The target is a DUF4280 domain-containing protein from Bacteroidota.

Target sequence: MGVLIQPEDGGTFEYIKDGATMICDKGSAPCQIKATKKVLTHNGVYSCSTIDKNPIVNTIDFAVCSITQKPCKGCISLLEWVDFKKDVFIEGKNALIDKTFINCAMGGKVQFLNSGQ

Starting nanobody, numbered sequentially along its chain: QVQLQESGGGLVQAGGSLRLSCAASGRTFSLIVMGWFRQAPGKEREFVAAIALKYGIAKYVDSVKGRFTISRDNSKNTVYLEMNSLKPEDTAVYYCGASEGAFIGIRAVDRMDYWGQGTQVTVSS

The two are predicted to dock like this:
């Protein structure tokens, strides 16, 4: 299985990688994202992209939601990532970086706590 | 809208310990992360440690792992940095930073929305 190694060009930011910790401001627990695309970084982990917003495939679950008082339903899949890296692509989808966020349709804001390093 | 007040800096001999405090006031409900950064003369401000206030998850720069501990007391809107086994290279002005964003990686220095005035830490040989 062939894998592309994406160049590391962080400047004043970090790319999001497989295993990065996510939080929702309305959730009760963080989670770790799993990348859909199999494009390795320099440290041997896969890069995350704007395709990575599926609660099952990408293991996104923030436990009990303070808005609904029920388990997180992964409503981020209904919205789009914001502030991703516009000129870098992981198999046709934009790379995520440290400041990238996505809103949940229920009103939460989902952000990265770390980049997976 | 957020003010940060550091305290606890000073002069200490190598091998000694200090505890820094940073109290946040104002619209603190929006803060997600607080952290400690340091700036030695002639150098850029660098990340030392940060903590996600809600979850208590912390990150440290490698050079302080095992020696420094960041913690928070959300009831006081305060974070602390316990600095043990201090070395002369830890000498710097230590700044408290706070952010409405969640990132606590090394690049967190570029994501802080608020800064304190800084407190001097001097470690003599």
């Amino acid at each position: 299985m062939g894998v592309l190694i994406q160049p590391e060009d962080g400047g004043t930011f970090e790319y999001i990688k497989d295993g990065a910790t996510m939080i929702c401001d309305k959730g009760s627990a963080p989670c770790q994202i799993k990348a859909t695309k199999k494009v390795l970084t320099h440290n041997g982990v896969y890069s995350c992209s704007t395709i990575d917003k599926n609660p099952i495939v990408n293991t996104i679950d923030f436990a009990v939601c303070s808005i609904t008082q029920k388990p997180c339903k992964g409503c981020i899949s209904l919205l789009e990532w914001v502030d991703f890296k516009k000129d870098v692509f992981i198999e046709g989808k934009n790379a995520l970086i440290d400041k990238t966020f996505i809103n949940c349709a229920m009103g939460g804001k989902v952000q990265f706590l770390n980049s997976g390093q | 809208q957020v003010q940060l007040q550091e305290s606890g800096g000073g002069l200490v001999q190598a091998g000694g310990s200090l505890r820094l405090s940073c109290a946040a006031s104002g619209r603190t409900f929006s803060l997600i992360v607080m952290g400690w950064f340091r700036q030695a003369p002639g150098k850029e401000r660098e990340f030392v440690a940060a903590i996600a206030l809600k979850y208590g998850i912390a990150k440290y720069v490698d050079s302080v792992k095992g020696r420094f501990t960041i913690s928070r007391d959300n009831s006081k809107n305060t974070v602390y940095l316990e600095m043990n086994s201090l070395k002369p290279e830890d000498t710097a002005v230590y700044y408290c930073g706070a952010s409405e964003g969640a990132f606590i990686g090394i690049r967190a220095v570029d994501r802080m929305d608020y800064w304190g005035q800084g407190t001097q830490v001097t470690v003599s040989s």

All structures here are computed, and every binding outcome is inferred from them rather than measured.

## Step 1: Position 101

What happens when the starting binder is mutated from G to Q at position 101, in CDR3?

Result: Predicted binding is essentially unchanged. Glycine only grazes target Q111, and glutamine makes similarly faint contact with target K99 and Q111. The longer side chain seems to fit without finding a real partner, so the starting design remains the current lead.

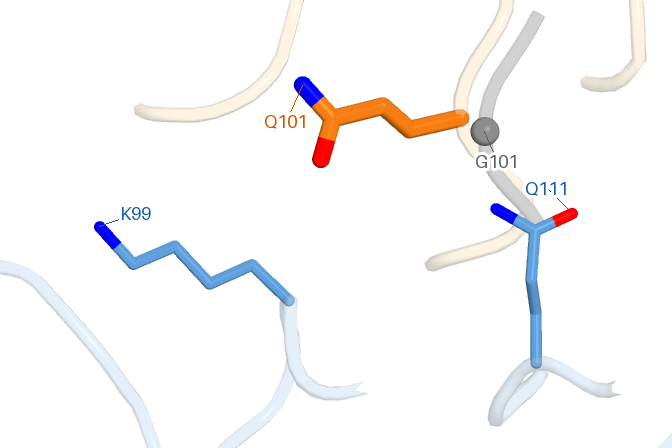
G to Q at position 101 near target K99 and Q111, with the old residue gray, the new one orange and target residues blue. Dashes in these pictures mark polar contacts in a single prediction; the description keeps to bonds found in a majority of the models.

## Step 2: Position 107

Does R to K at position 107, which keeps a positive charge in CDR3, make a difference?

Result: The mutation is predicted to be neutral and is not kept. Like arginine, lysine lies against target T12, F13 and E14 and hydrogen-bonds to the backbone of target G11. It adds a salt bridge to target D9, with no evident benefit.

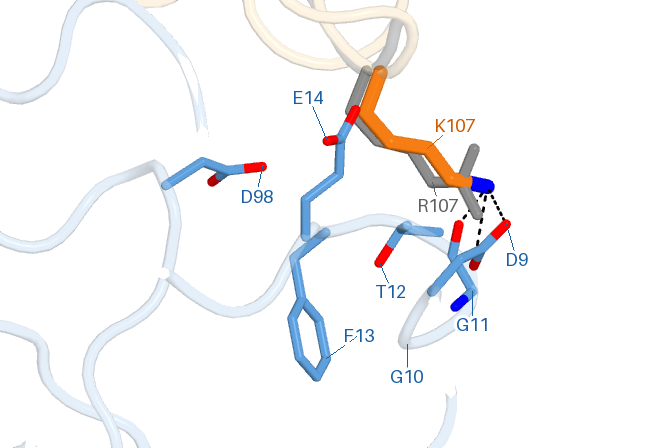
R to K at position 107, beside target D9 through E14 and D98.

## Step 3: Position 54

How does the binder respond to K to S at position 54, in CDR2?

Result: Predicted binding is reduced, so K54 stays. Lysine donates hydrogen bonds to the backbone of target D25 and G27, whereas serine makes no lasting contact. It is probably too short to reach this loop.

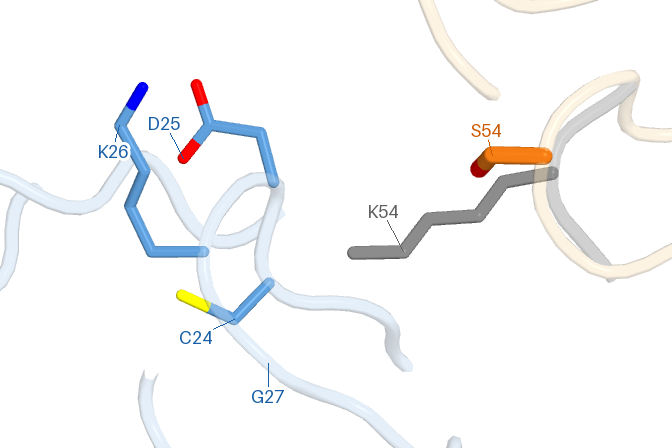
K to S at position 54, with target C24, D25, K26 and G27.

## Step 4: Position 32

What is the effect of I to V at position 32, in CDR1?

Result: Predicted binding is about the same, and I32 is retained. Both side chains merely brush target I23 and Q111, so removing one carbon presumably leaves little contact to lose.

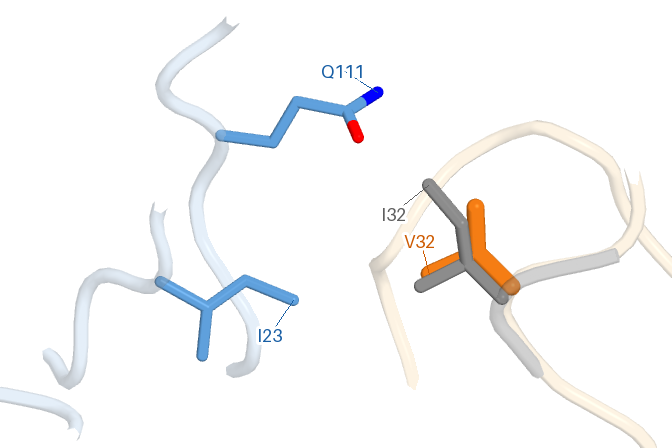
I to V at position 32, near target I23 and Q111.

## Step 5: Position 107

What follows from R to V at position 107, exchanging a long, charged side chain for a compact, hydrophobic one?

Result: Predicted binding is improved, and this variant becomes the current lead. Valine gives up arginine's hydrogen bonds but still rests against target T12, F13 and E14, and also meets D98. Elsewhere, binder Y55 gains a hydrogen bond to the backbone of target A29, while binder K54, I57 and I106 lose links to target D25, P30 and E14, respectively. These contacts alone do not explain the gain, though a nonpolar side chain may be cheaper to strip of water than arginine or lysine.

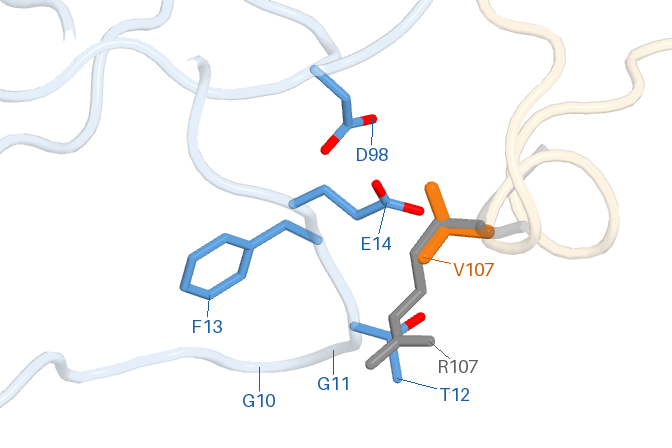
R to V at position 107, with target G10 through E14 and D98.

## Step 6: Position 111

How does R to T at position 111, in the binder's CDR3, fare?

Result: This mutation is predicted to be strongly deleterious and is discarded. Binder R111 forms a salt bridge with target D98 and a hydrogen bond to the backbone of target T12. With threonine, the binder cannot be placed reliably, plausibly because a short, neutral side chain cannot link those two loops.

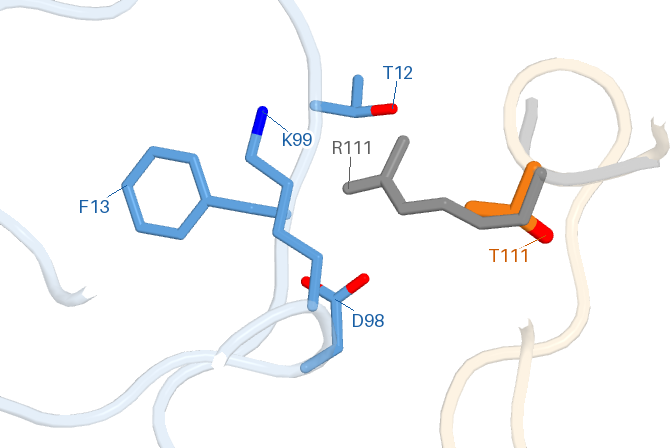
R to T at position 111, overlaid on the current lead's pose near target T12, F13, D98 and K99.

## Step 7: Positions 32, 52, 54 and 103

What is the combined effect of I to N at position 32, A to V at position 52, K to F at position 54 and F to V at position 103?

Result: Predicted binding is greatly reduced, and none of the mutations is kept. In the current lead, binder I32 skims target I23 and Q111, binder A52 touches target L113, and binder K54 bonds to the backbone of target G27. Binder F103 sits among target E14, D98 and F112 through S115. The variant yields no trustworthy complex, and the loss cannot be assigned to any one mutation.

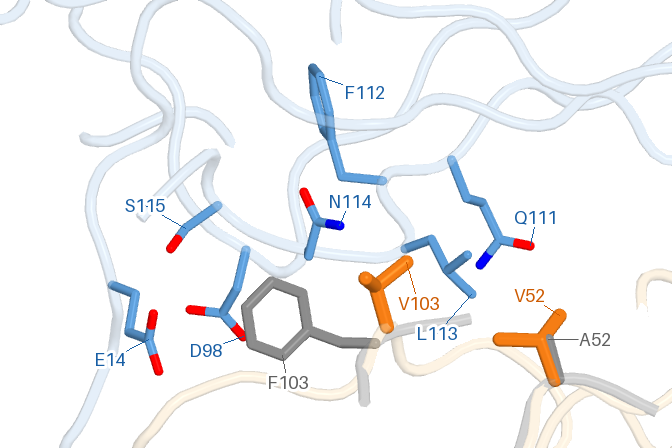
F to V at position 103 and A to V at position 52, overlaid on the current lead's pose with target E14, D98 and Q111 through S115.

## Step 8: Position 103

What does F to L at position 103, in CDR3, do on its own?

Result: It sharply reduces predicted binding, so F103 stays. The phenyl ring spans target E14, D98 and F112 through S115, while the leucine variant has no dependable binding arrangement. Hydrophobicity alone appears insufficient, and the site probably needs a broad, flat ring.

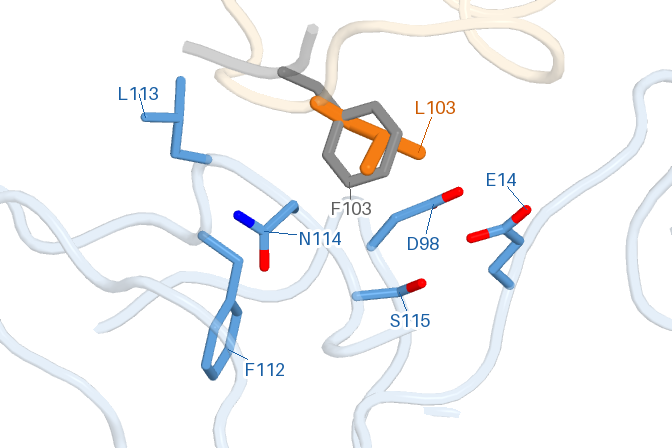
F to L at position 103, among target E14, D98 and F112 through S115.

## Step 9: Position 102

What happens next door in CDR3, with A to K at position 102?

Result: The mutation is predicted to be highly deleterious and is dropped. Alanine's methyl group fits against target I23 and Q111, both in strands. With lysine the binder's placement becomes uncertain, which suggests too little room for a long, charged side chain.

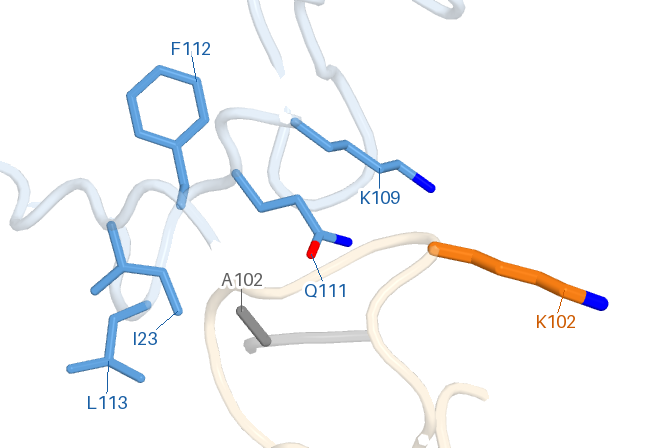
A to K at position 102, overlaid on the current lead's pose beside target I23, K109 and Q111 through L113.

## Step 10: Position 55

Does Y to W at position 55, in CDR2, alter the prediction?

Result: The mutation is predicted to be beneficial, and W55 joins V107 in the current lead. Tyrosine lies against target I23, S28, A29 and P30 and hydrogen-bonds to the backbone of G27 and A29. Tryptophan lacks those bonds in this model and trades contact with target S28 for C24, while binder K54 regains its bond to the backbone of target D25. The larger ring may cover this mostly nonpolar patch more fully.

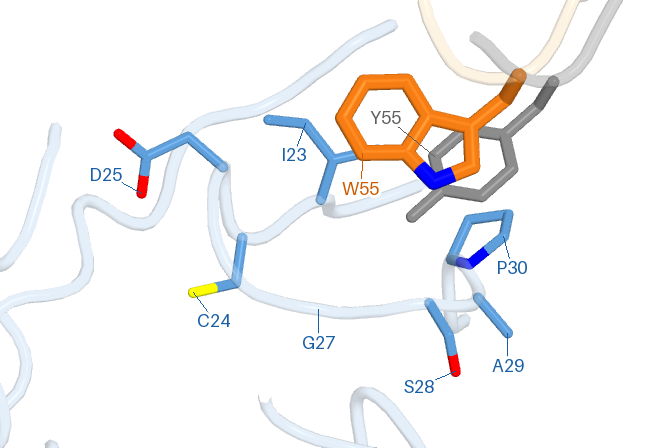
Y to W at position 55, with target I23, C24, D25 and G27 through P30.

## Step 11: Position 107

What comes of a slightly longer side chain, V to L at position 107?

Result: Predicted binding is effectively unchanged, and V107 remains. In the current lead, valine contacts target F13, E14 and D98, whereas leucine contacts T12, F13 and E14. This patch seems to accept either nonpolar shape.

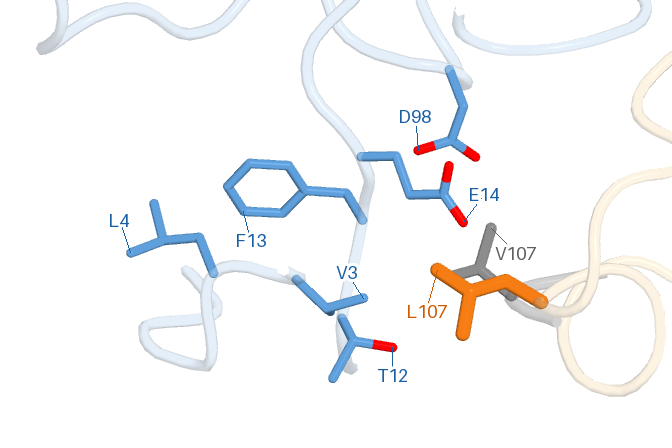
V to L at position 107, near target V3, L4, T12, F13, E14 and D98.

## Step 12: Positions 103, 106, 107 and 113

How does CDR3 fare with F to Y at position 103, I to P at position 106, V to Y at position 107 and D to E at position 113?

Result: Together they improve predicted binding, and all four enter the current lead. Binder Y103 keeps phenylalanine's packing against target E14 and D98 and its backbone pairing with target F112. It adds a hydrogen bond to target E14 but loses packing along F112 through S115. Binder P106 settles against target E14, which isoleucine only grazed, and binder Y107 covers target T12, F13 and E14, leaving D98. Neither acid at binder position 113 holds a contact. A closer fit around target E14 may explain the gain, but no mutation can be credited separately.

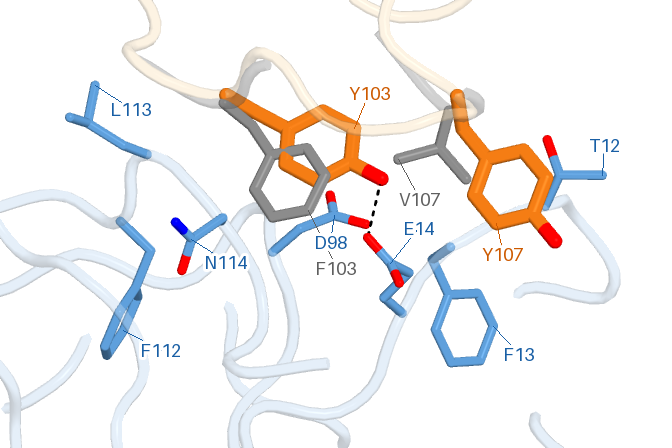
F to Y at position 103 and V to Y at position 107, with target T12 through E14, D98 and F112 through N114.

## Step 13: Position 101

With CDR3 now altered, what does G to Q at position 101 do?

Result: It is again predicted to be neutral, and G101 stays. Glycine lightly touches target Q111, and glutamine adds only a glancing contact with target K99. This side chain appears to matter little in either setting.

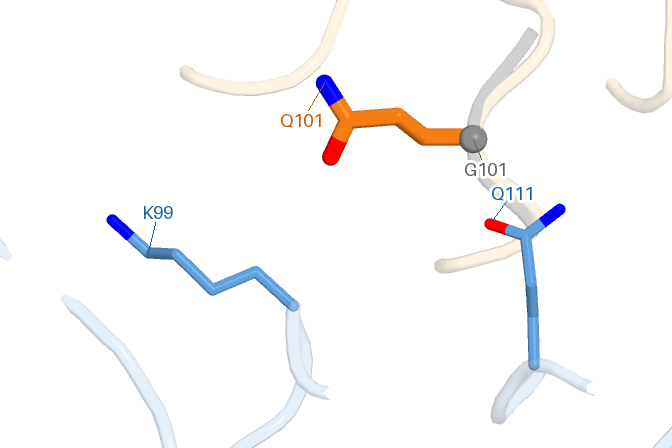
G to Q at position 101, beside target K99 and Q111.

## Step 14: Position 105

What is the effect of G to D at position 105, in CDR3?

Result: Predicted binding is greatly reduced, so G105 is retained. Glycine sits just within reach of target E14 and L113, while aspartate rests on target N114. Binder Y103 gains packing with target L113 and N114, and binder R111 loses contact with target K99. These shifts do not explain so large a loss. The acid may be repelled by target E14, or the loop may need glycine's backbone freedom.

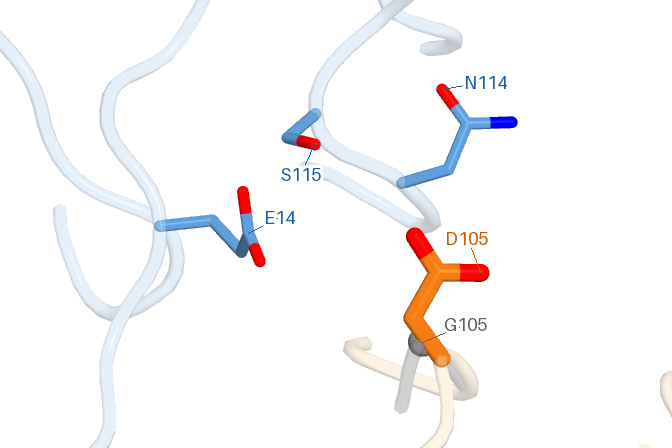
G to D at position 105, near target E14, N114 and S115.

## Step 15: Position 111

How does the binder respond to R to I at position 111?

Result: The mutation is predicted to be deleterious and is not adopted. Arginine pairs with target D98, bonds to the backbone of target T12 and lies against target K99 despite their like charges. Isoleucine makes no persistent contact, and binder P106 also loses its packing with target E14. As with threonine, the missing charge and reach are the likely cause.

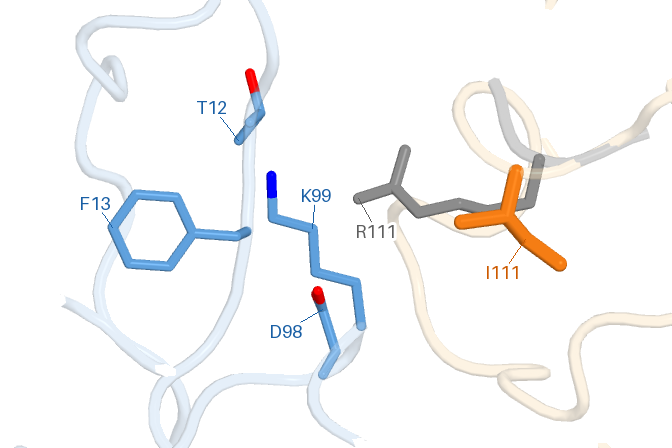
R to I at position 111, with target T12, F13, D98 and K99.

## Step 16: Position 103

What does Y to A at position 103 do?

Result: Predicted binding is severely reduced, and Y103 stays. Tyrosine's hydrogen bond to target E14, packing against E14 and D98, and backbone pairing with F112 all disappear, leaving alanine only faintly touching target F112 and L113. Binder A102 loses its backbone bond to target Q111, and binder P106 loses its packing with target E14. The ring may therefore help seat the surrounding loop.

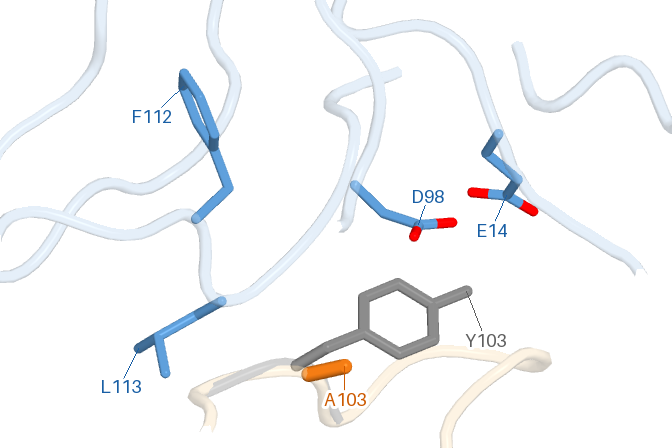
Y to A at position 103, among target E14, D98, F112 and L113.

## Step 17: Positions 102, 105, 107 and 111

What happens with A to N at position 102, G to S at position 105, Y to G at position 107 and R to N at position 111 together?

Result: The set is predicted to be strongly deleterious and is discarded. No reliable complex emerges, so the new contacts are unknown. The mutations replace the binder's methyl against target I23 and Q111, its glycine near target E14, its ring over target T12 through E14 and its charged partner for target D98. Losing arginine was costly in earlier steps, but each mutation's share here is unresolved.

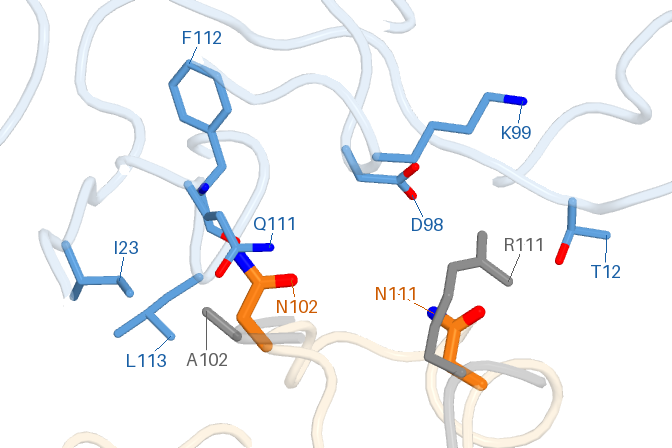
A to N at position 102 and R to N at position 111, overlaid on the current lead's pose with target T12, I23, D98, K99 and Q111 through L113.

## Step 18: Position 55

How does W to F at position 55 compare with the current lead?

Result: Predicted binding is reduced, and W55 is kept. In the current lead, tryptophan covers target I23, C24, A29 and P30 and also hydrogen-bonds to the backbone of G27. Phenylalanine lacks that bond and, like tyrosine, touches target S28 instead of C24. The backbone bonds from binder E100 and A102 to target Q111 are lost too. Both the size of the indole ring and its NH group may contribute.

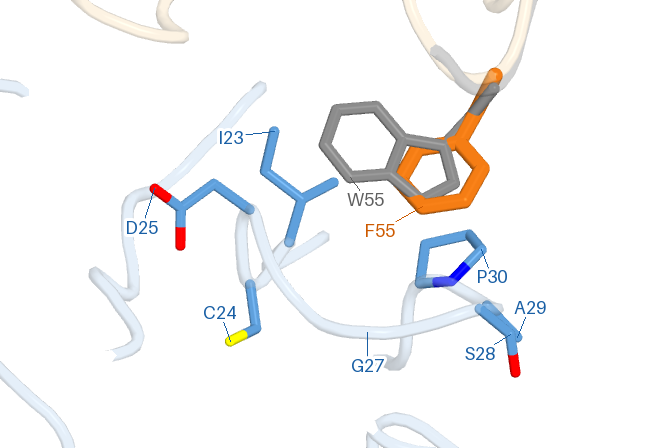
W to F at position 55, beside target I23, C24, D25 and G27 through P30.

## The final design

The best design is the one from step 12, whose predicted binding is greatly improved over the start. Its net mutations are Y to W at position 55, F to Y at position 103, I to P at position 106, R to Y at position 107 and D to E at position 113, and its interface is modelled with confidence.

Final sequence: QVQLQESGGGLVQAGGSLRLSCAASGRTFSLIVMGWFRQAPGKEREFVAAIALKWGIAKYVDSVKGRFTISRDNSKNTVYLEMNSLKPEDTAVYYCGASEGAYIGPYAVDRMEYWGQGTQVTVSS

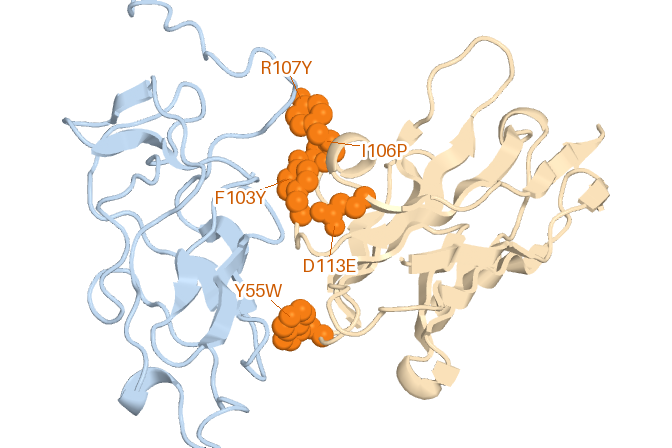
The whole final complex, with the target pale blue, the binder pale orange and side chains that differ from the start as orange spheres.

## What this target wants

The predictions favor an interface carried by CDR2 and CDR3. In CDR2, they favor tryptophan at position 55 over the target patch of I23, C24, A29 and P30, and a long hydrogen-bond donor, lysine, at position 54 to reach the backbone of target D25 and G27.

In CDR3, the backbone of binder E100, A102, Y103 and I104 hydrogen-bonds along target Q111 through L113. Around that pairing, the predictions favor a small residue at binder position 102, an aromatic ring at 103, glycine at 105 and arginine at 111 to meet target D98. Binder position 107 does best with an uncharged side chain that can lie against target F13 and E14. Binder Y103, P106, Y107 and E113 are supported as an improvement only as a group, and the single mutations tried at positions 32 and 101 make little difference.

The predictions argue against shortening binder K54, shrinking the ring at 55, removing the ring at 103, placing lysine at 102 or aspartate at 105, and giving up the arginine at 111.